# Side-chain replacements in a minibinder against a bacterial rhodanese-related sulfurtransferase

The target is a rhodanese-related sulfurtransferase from bacteria.

Target sequence: MKSISRDDLKQMNETEHEDFVLINVLPRNAFNREHIRTSINVPVEEPSFLEQVEAVAGSKDRKLVVYCANFDCDASPKAAKKLEDAGFTEVYDYEGGTEDWFSRKRAA

Starting binder sequence: MSFRQQLEAALKHFGYGRDPNAERLIQKAMAAKTDDEVRAAHMEFARGKTDENALEQLMVILLRAFRKHMRAQ

Here is the predicted structure of the unmutated complex.
Amino acid sequence: MKSISRDDLKQMNETEHEDFVLINVLPRNAFNREHIRTSINVPVEEPSFLEQVEAVAGSKDRKLVVYCANFDCDASPKAAKKLEDAGFTEVYDYEGGTEDWFSRKRAA
Amino acid sequence: MSFRQQLEAALKHFGYGRDPNAERLIQKAMAAKTDDEVRAAHMEFARGKTDENALEQLMVILLRAFRKHMRAQ
């Protein structure tokens, strides 16, 4: 499993809308309260999680970034492992989540 | 998955698989030549619907699938 930083994700969003899909793996109510714009909600706890991800990605070779709430959240590493085990070939975990994305103070 | 299949799957994902306007959205997206035509088709489809987060996510998927489709031409 590979991780991706906030700066890398920011650059991907800004550089020509790279061919990737950003996936929020939290339950729908958590997504509705706060999420990174441009992301798609596919809750990892849904029994059909893998089918839903393949549907929104269009193929197992699409670059995927998964994220959840913060560095302590287990949902995105769980989601990344499930995807890799199912044959998705380019999965990244944005471990910092929505908390890191909306933070203004990295050096603290 | 083909372009049409991706559009169908996206609609089903957001609960629009049986929406009476789903086929019209698919046909317009498949005929589109530009991002703006896809956005216009989505705007027409969105009329009268209330789940703003689902509609926004549908737009993101439609445009990404469309752009990939156009590169493969």

Nothing here is measured experimentally; structures and binding effects alike are computational predictions.

1. How would you categorise the binder replacement F14Y: affinity-enhancing, affinity-reducing or affinity-neutral? Result: Predicted to be strongly affinity-reducing. In helix 1 of the binder, F14 makes only glancing contact with target I40. With tyrosine there, the binder cannot be placed on the target with confidence. The added hydroxyl may be hard to accommodate in nonpolar surroundings, but there is no reliable structure to confirm this. The starting design remains the template, meaning the best design so far, on which the next round builds.

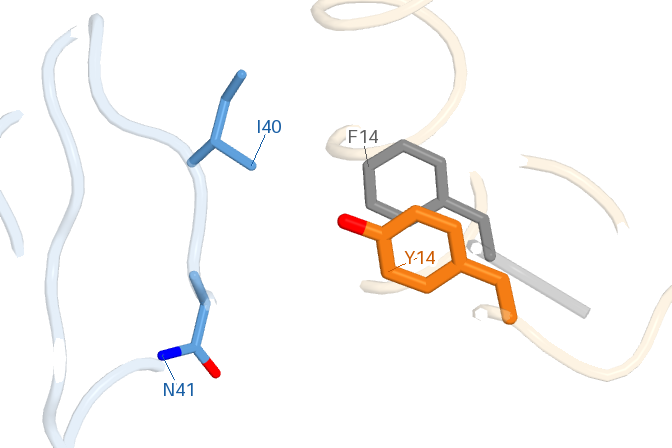
F14Y beside target I40 and N41, with the old side chain gray, the new one orange and target residues blue, as in all the close-ups. Dashes in these pictures mark polar contacts in a single prediction; some don't hold up in repeat predictions, and the text doesn't count them.

2. Could you say whether R67N is likely to hurt the interaction with the target? Result: No, the predicted interaction stays about the same. R67, in binder helix 4, only grazes target H17, and asparagine does likewise. Neither the length nor the positive charge of arginine seems to matter much at this peripheral contact. The template keeps R67.

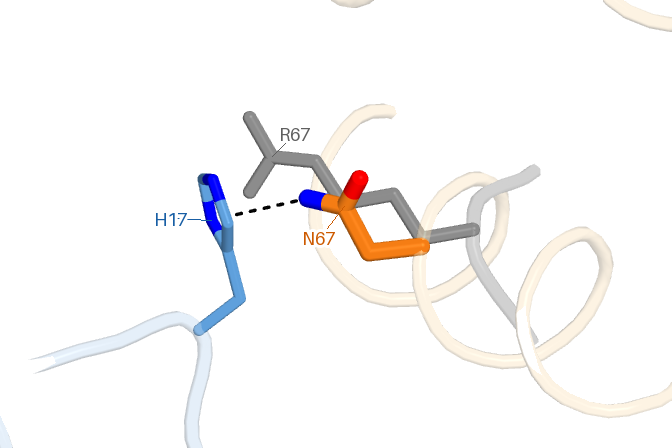
R67N shown with target H17.

3. If R64K were the only difference from the template, would binding remain the same? Result: No, it is predicted to increase. R64, in binder helix 4, donates a hydrogen bond to the backbone of target F20. Lysine preserves that bond and also rests against F20. Its compact amino group may let the side chain settle more closely than the broad, flat guanidinium of arginine allows, while keeping the positive charge. R64K enters the template.

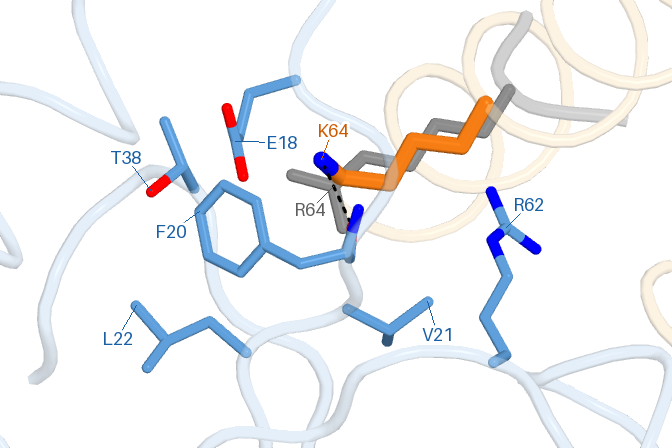
R64K among target E18, F20, V21, L22, T38 and R62.

4. Is binding to the target lower or higher after E56A? Result: Lower, by prediction. From binder helix 4, E56 forms a hydrogen bond with target H35 and a salt bridge with target R37. Alanine makes no lasting contact with the target. Although it suits a helix well, it cannot replace a carboxylate facing these polar side chains, which probably explains the decline. E56 stays.

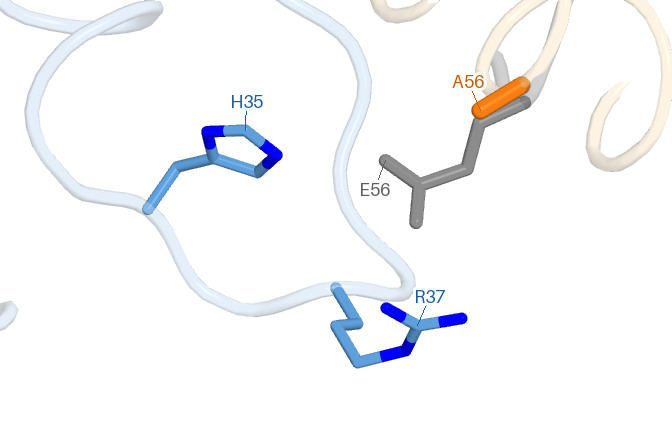
E56A beside target H35 and R37.

5. Is Q6V harmful or helpful to the complex? Result: Predicted to be harmful. Q6, in binder helix 1, lies against G58 in a target loop, whereas valine scarcely reaches it. Glycine has no side chain to extend toward a partner, so the binder must span the gap, and valine may be too short. Its branching next to the backbone is also less favorable in a helix. The template retains Q6.

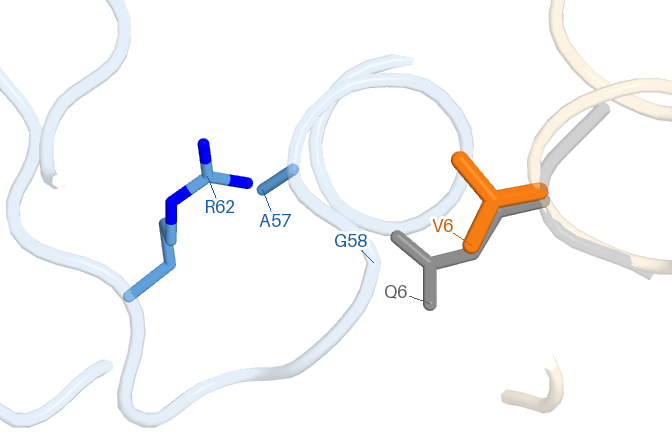
Q6V with target A57, G58 and R62.

6. Would the binder bind better or worse after D35N? Result: Neither; binding is expected to be similar. Position 35 lies in binder helix 3, and neither aspartate nor asparagine holds a consistent contact with the target in this comparison. Removing a charge while keeping nearly the same shape appears to matter little here. The replacement is not carried forward.

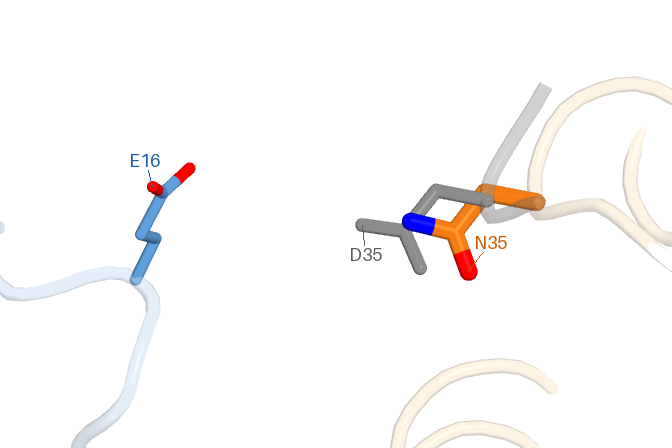
D35N shown with target E16.

7. Which describes K68R: affinity-enhancing, affinity-reducing or affinity-neutral? Result: Affinity-enhancing, as computed. K68, in binder helix 4, leans on target R62, bringing like charges close together. Arginine keeps both the packing and that potential repulsion, but adds a salt bridge to target D19. Its longer reach plausibly gives it access to an acidic partner that offsets the cost of sitting beside R62. K68R joins R64K in the template.

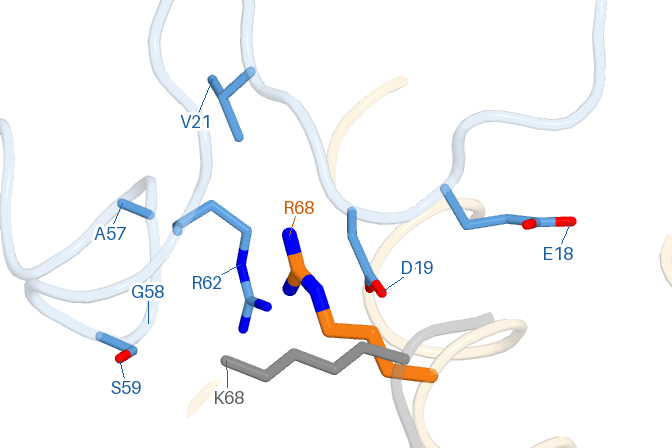
K68R among target residues including D19, V21, A57 and R62.

8. Would you expect R68M to hurt the interaction with the target? Result: Yes, the prediction is that it does. Methionine still touches target R62 and removes the repulsion, but it gives up the salt bridge to target D19. Elsewhere, binder H13 gains a hydrogen bond to target Q52, binder K64 gains packing against target F20, and binder D35 comes near the similarly charged target E16. On balance, pairing with D19 seems worth more than the relief beside R62. R68 is kept.

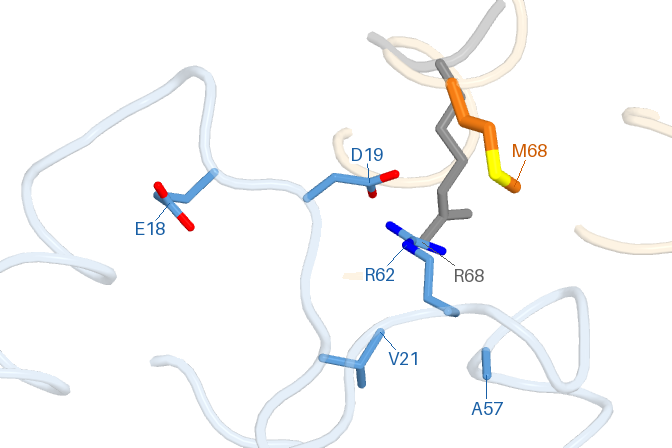
R68M with target E18, D19, V21, A57 and R62.

9. If V60L alone distinguished a variant from the template, would binding be unchanged? Result: No, it is predicted to decrease. V60, in binder helix 4, sits against target T38 and I40, and leucine meets the same residues. However, binder E56 loses its hydrogen bond to target H35, and binder D35 approaches the like charge of target E16. The larger side chain may nudge the helix out of its preferred position. V60 remains.

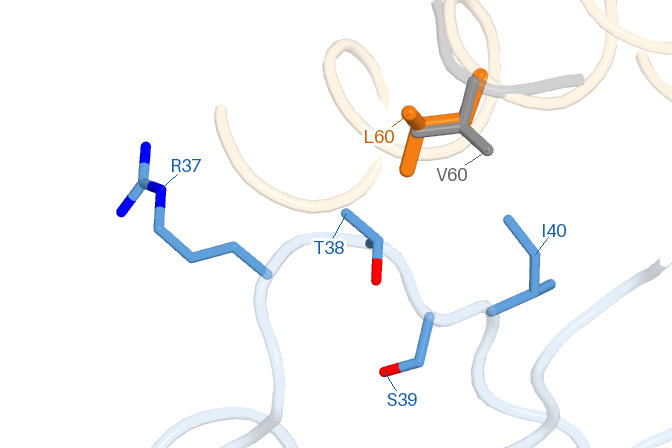
V60L beside target R37, T38, S39 and I40.

10. Does H13F leave binding lower or higher? Result: Much lower, according to the prediction. H13, in binder helix 1, contacts target Q52 and V56. Phenylalanine does too, and binder E56 gains packing against target R37, so these contacts do not explain the drop. In the modelled starting complex, though, H13 forms hydrogen bonds with target Q52 and the backbone of target N41. Phenylalanine lacks the ring nitrogens for such bonds, which may be what counts against it. The template keeps H13.

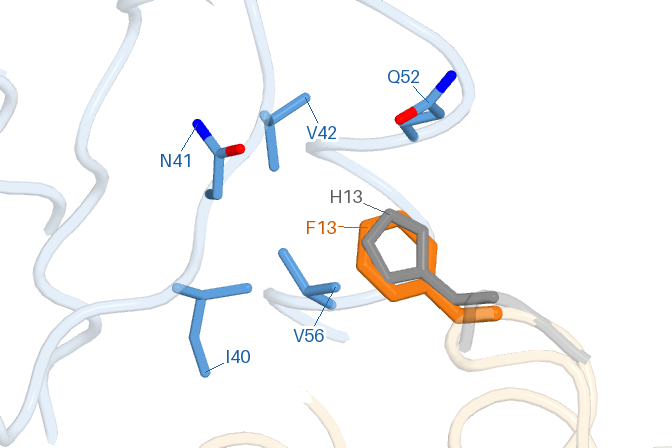
H13F among target I40, N41, V42, Q52 and V56.

11. Does M1L harm or help the complex? Result: It is predicted to do considerable harm. M1, in the loop at the binder's amino terminus, rests on target G58, as does leucine. The only other change in contacts is that binder D35 comes close to target E16, another negative charge. That offers little explanation for so large an effect from exchanging similar hydrophobic residues. M1 stays in place.

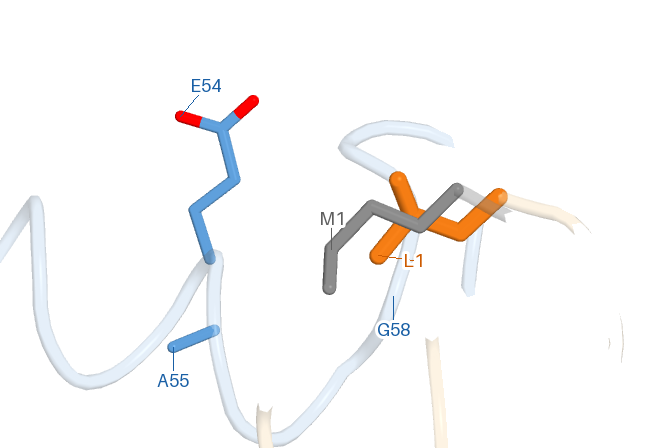
M1L with target E54, A55 and G58.

12. Would binding be better or worse after I61L? Result: Better, as modelled. I61, in binder helix 4, meets a hydrophobic patch formed by target I40 and V56. Leucine covers the same patch, and binder R68 gains packing against target D19. Leucine is the same size as isoleucine but branches farther from the backbone, which may suit both the helix and the shape of this surface. The template now carries I61L+R64K+K68R.

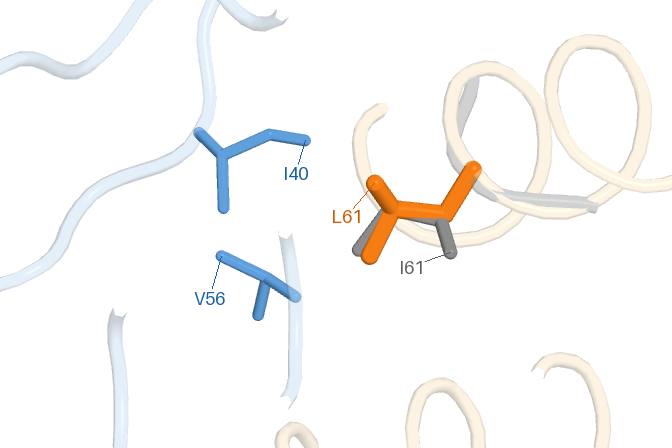
I61L beside target I40 and V56.

13. Would you class L61Y as affinity-enhancing, affinity-reducing or affinity-neutral? Result: Affinity-reducing, by a wide predicted margin. Like leucine, tyrosine reaches target I40 and V56, but the surrounding contacts shift. Binder F14 now presses against I40, while binder V60 loses its packing there and binder M1 loses its hold on target G58. The bulky ring with its polar hydroxyl probably disturbs the fit of the interface. L61 is retained.

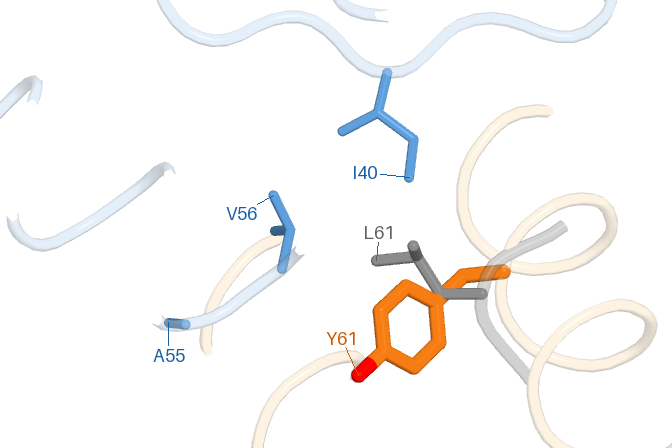
L61Y with target I40, A55 and V56.

14. Could you tell whether H13W is likely to hurt the interaction? Result: Yes, it is predicted to hurt it badly. In the current template, binder H13 forms a hydrogen bond with the backbone of target N41 and lies against target Q52 and V56. Tryptophan extends the packing to target V42 and A55 but loses the bond. Together with round 10, this suggests that a small polar ring serves the site better than extra hydrophobic surface. H13 stays.

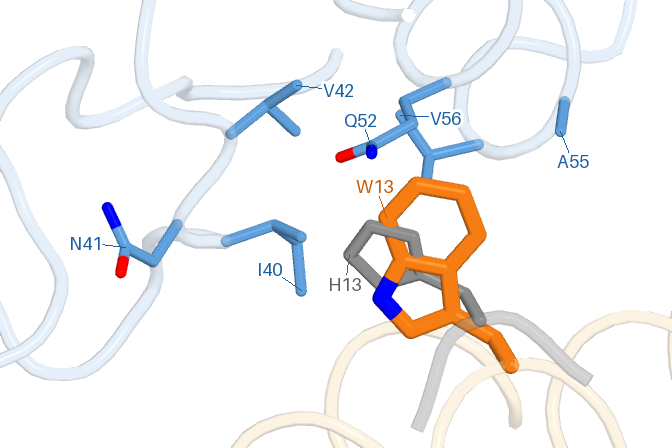
H13W among target I40, N41, V42, Q52, A55 and V56.

15. With R68P as the only change to the template, would binding remain the same? Result: No, it is expected to decrease. Binder R68 lies against target D19 and R62 and forms a salt bridge with D19, whereas proline merely brushes them. Proline also lacks the backbone NH used in helical hydrogen bonding and may distort helix 4. Binder E56 gains a salt bridge to target R37, and binder K64 a backbone hydrogen bond to target R62, but these apparently fail to compensate. The template keeps R68.

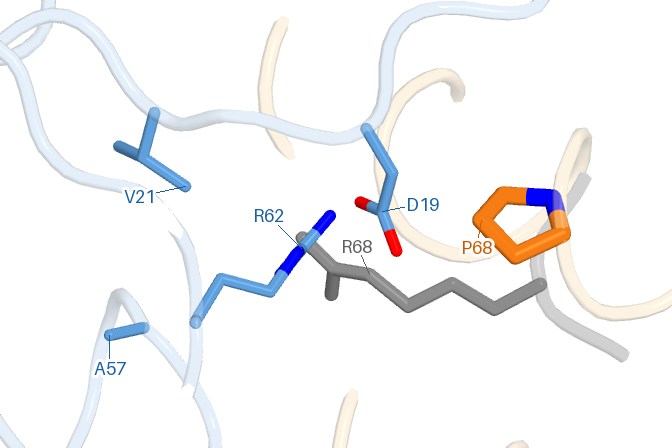
R68P beside target D19, V21, A57 and R62.

16. Is binding lower or higher after Q57Y? Result: Predicted to be far lower. Q57, in binder helix 4, fits against target F31 and I40 while forming a hydrogen bond with the backbone of target N41. The tyrosine variant yields no trustworthy bound arrangement, so its contacts cannot be read. A reasonable inference is that a rigid ring cannot reproduce the close fit and hydrogen bonding of the slender amide side chain. Q57 is kept.

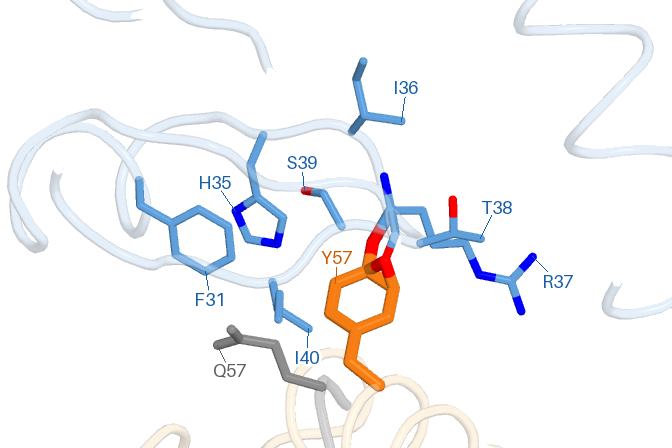
Q57Y among target residues including F31, H35, T38 and I40.

The best design in the series carries I61L+R64K+K68R. It is predicted to bind far better than the starting design, and its interface is modelled with confidence.

Final binder sequence: MSFRQQLEAALKHFGYGRDPNAERLIQKAMAAKTDDEVRAAHMEFARGKTDENALEQLMVLLLKAFRRHMRAQ

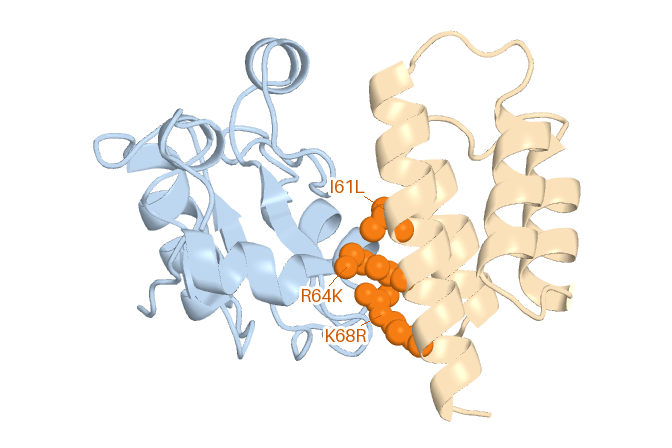
The whole final complex, with the target pale blue, the binder pale orange and the side chains that differ from the start as orange spheres.

Against this target, the predictions favor an interface carried mainly by binder helix 4, with moderately sized aliphatic side chains around target I40. Valine is preferred at binder position 60, against target T38 and I40, and leucine at 61, against target I40 and V56. They also favor polar side chains that reach the target's backbone: histidine at binder position 13 and glutamine at 57 for target N41, and lysine at 64 for target F20.

Around this centre, the preferred residues are glutamate at binder position 56, facing target H35 and R37, and arginine at 68, pairing with target D19 despite the nearby target R62. Methionine at binder position 1 and glutamine at 6 are favored near target G58. In the final model, binder A9 also packs against target A55, binder D51 forms a salt bridge with target R28, and binder N53 forms a hydrogen bond with target N32, although no round tests these positions.

The predictions argue against tyrosine at binder positions 14, 57 and 61, larger rings at 13, leucine at 1 or 60, valine at 6, and removal of the charge at 56 or 68. Asparagine at 35 or 67 makes little difference. Overall, they favor close fit, backbone hydrogen bonds and paired charges over added bulk.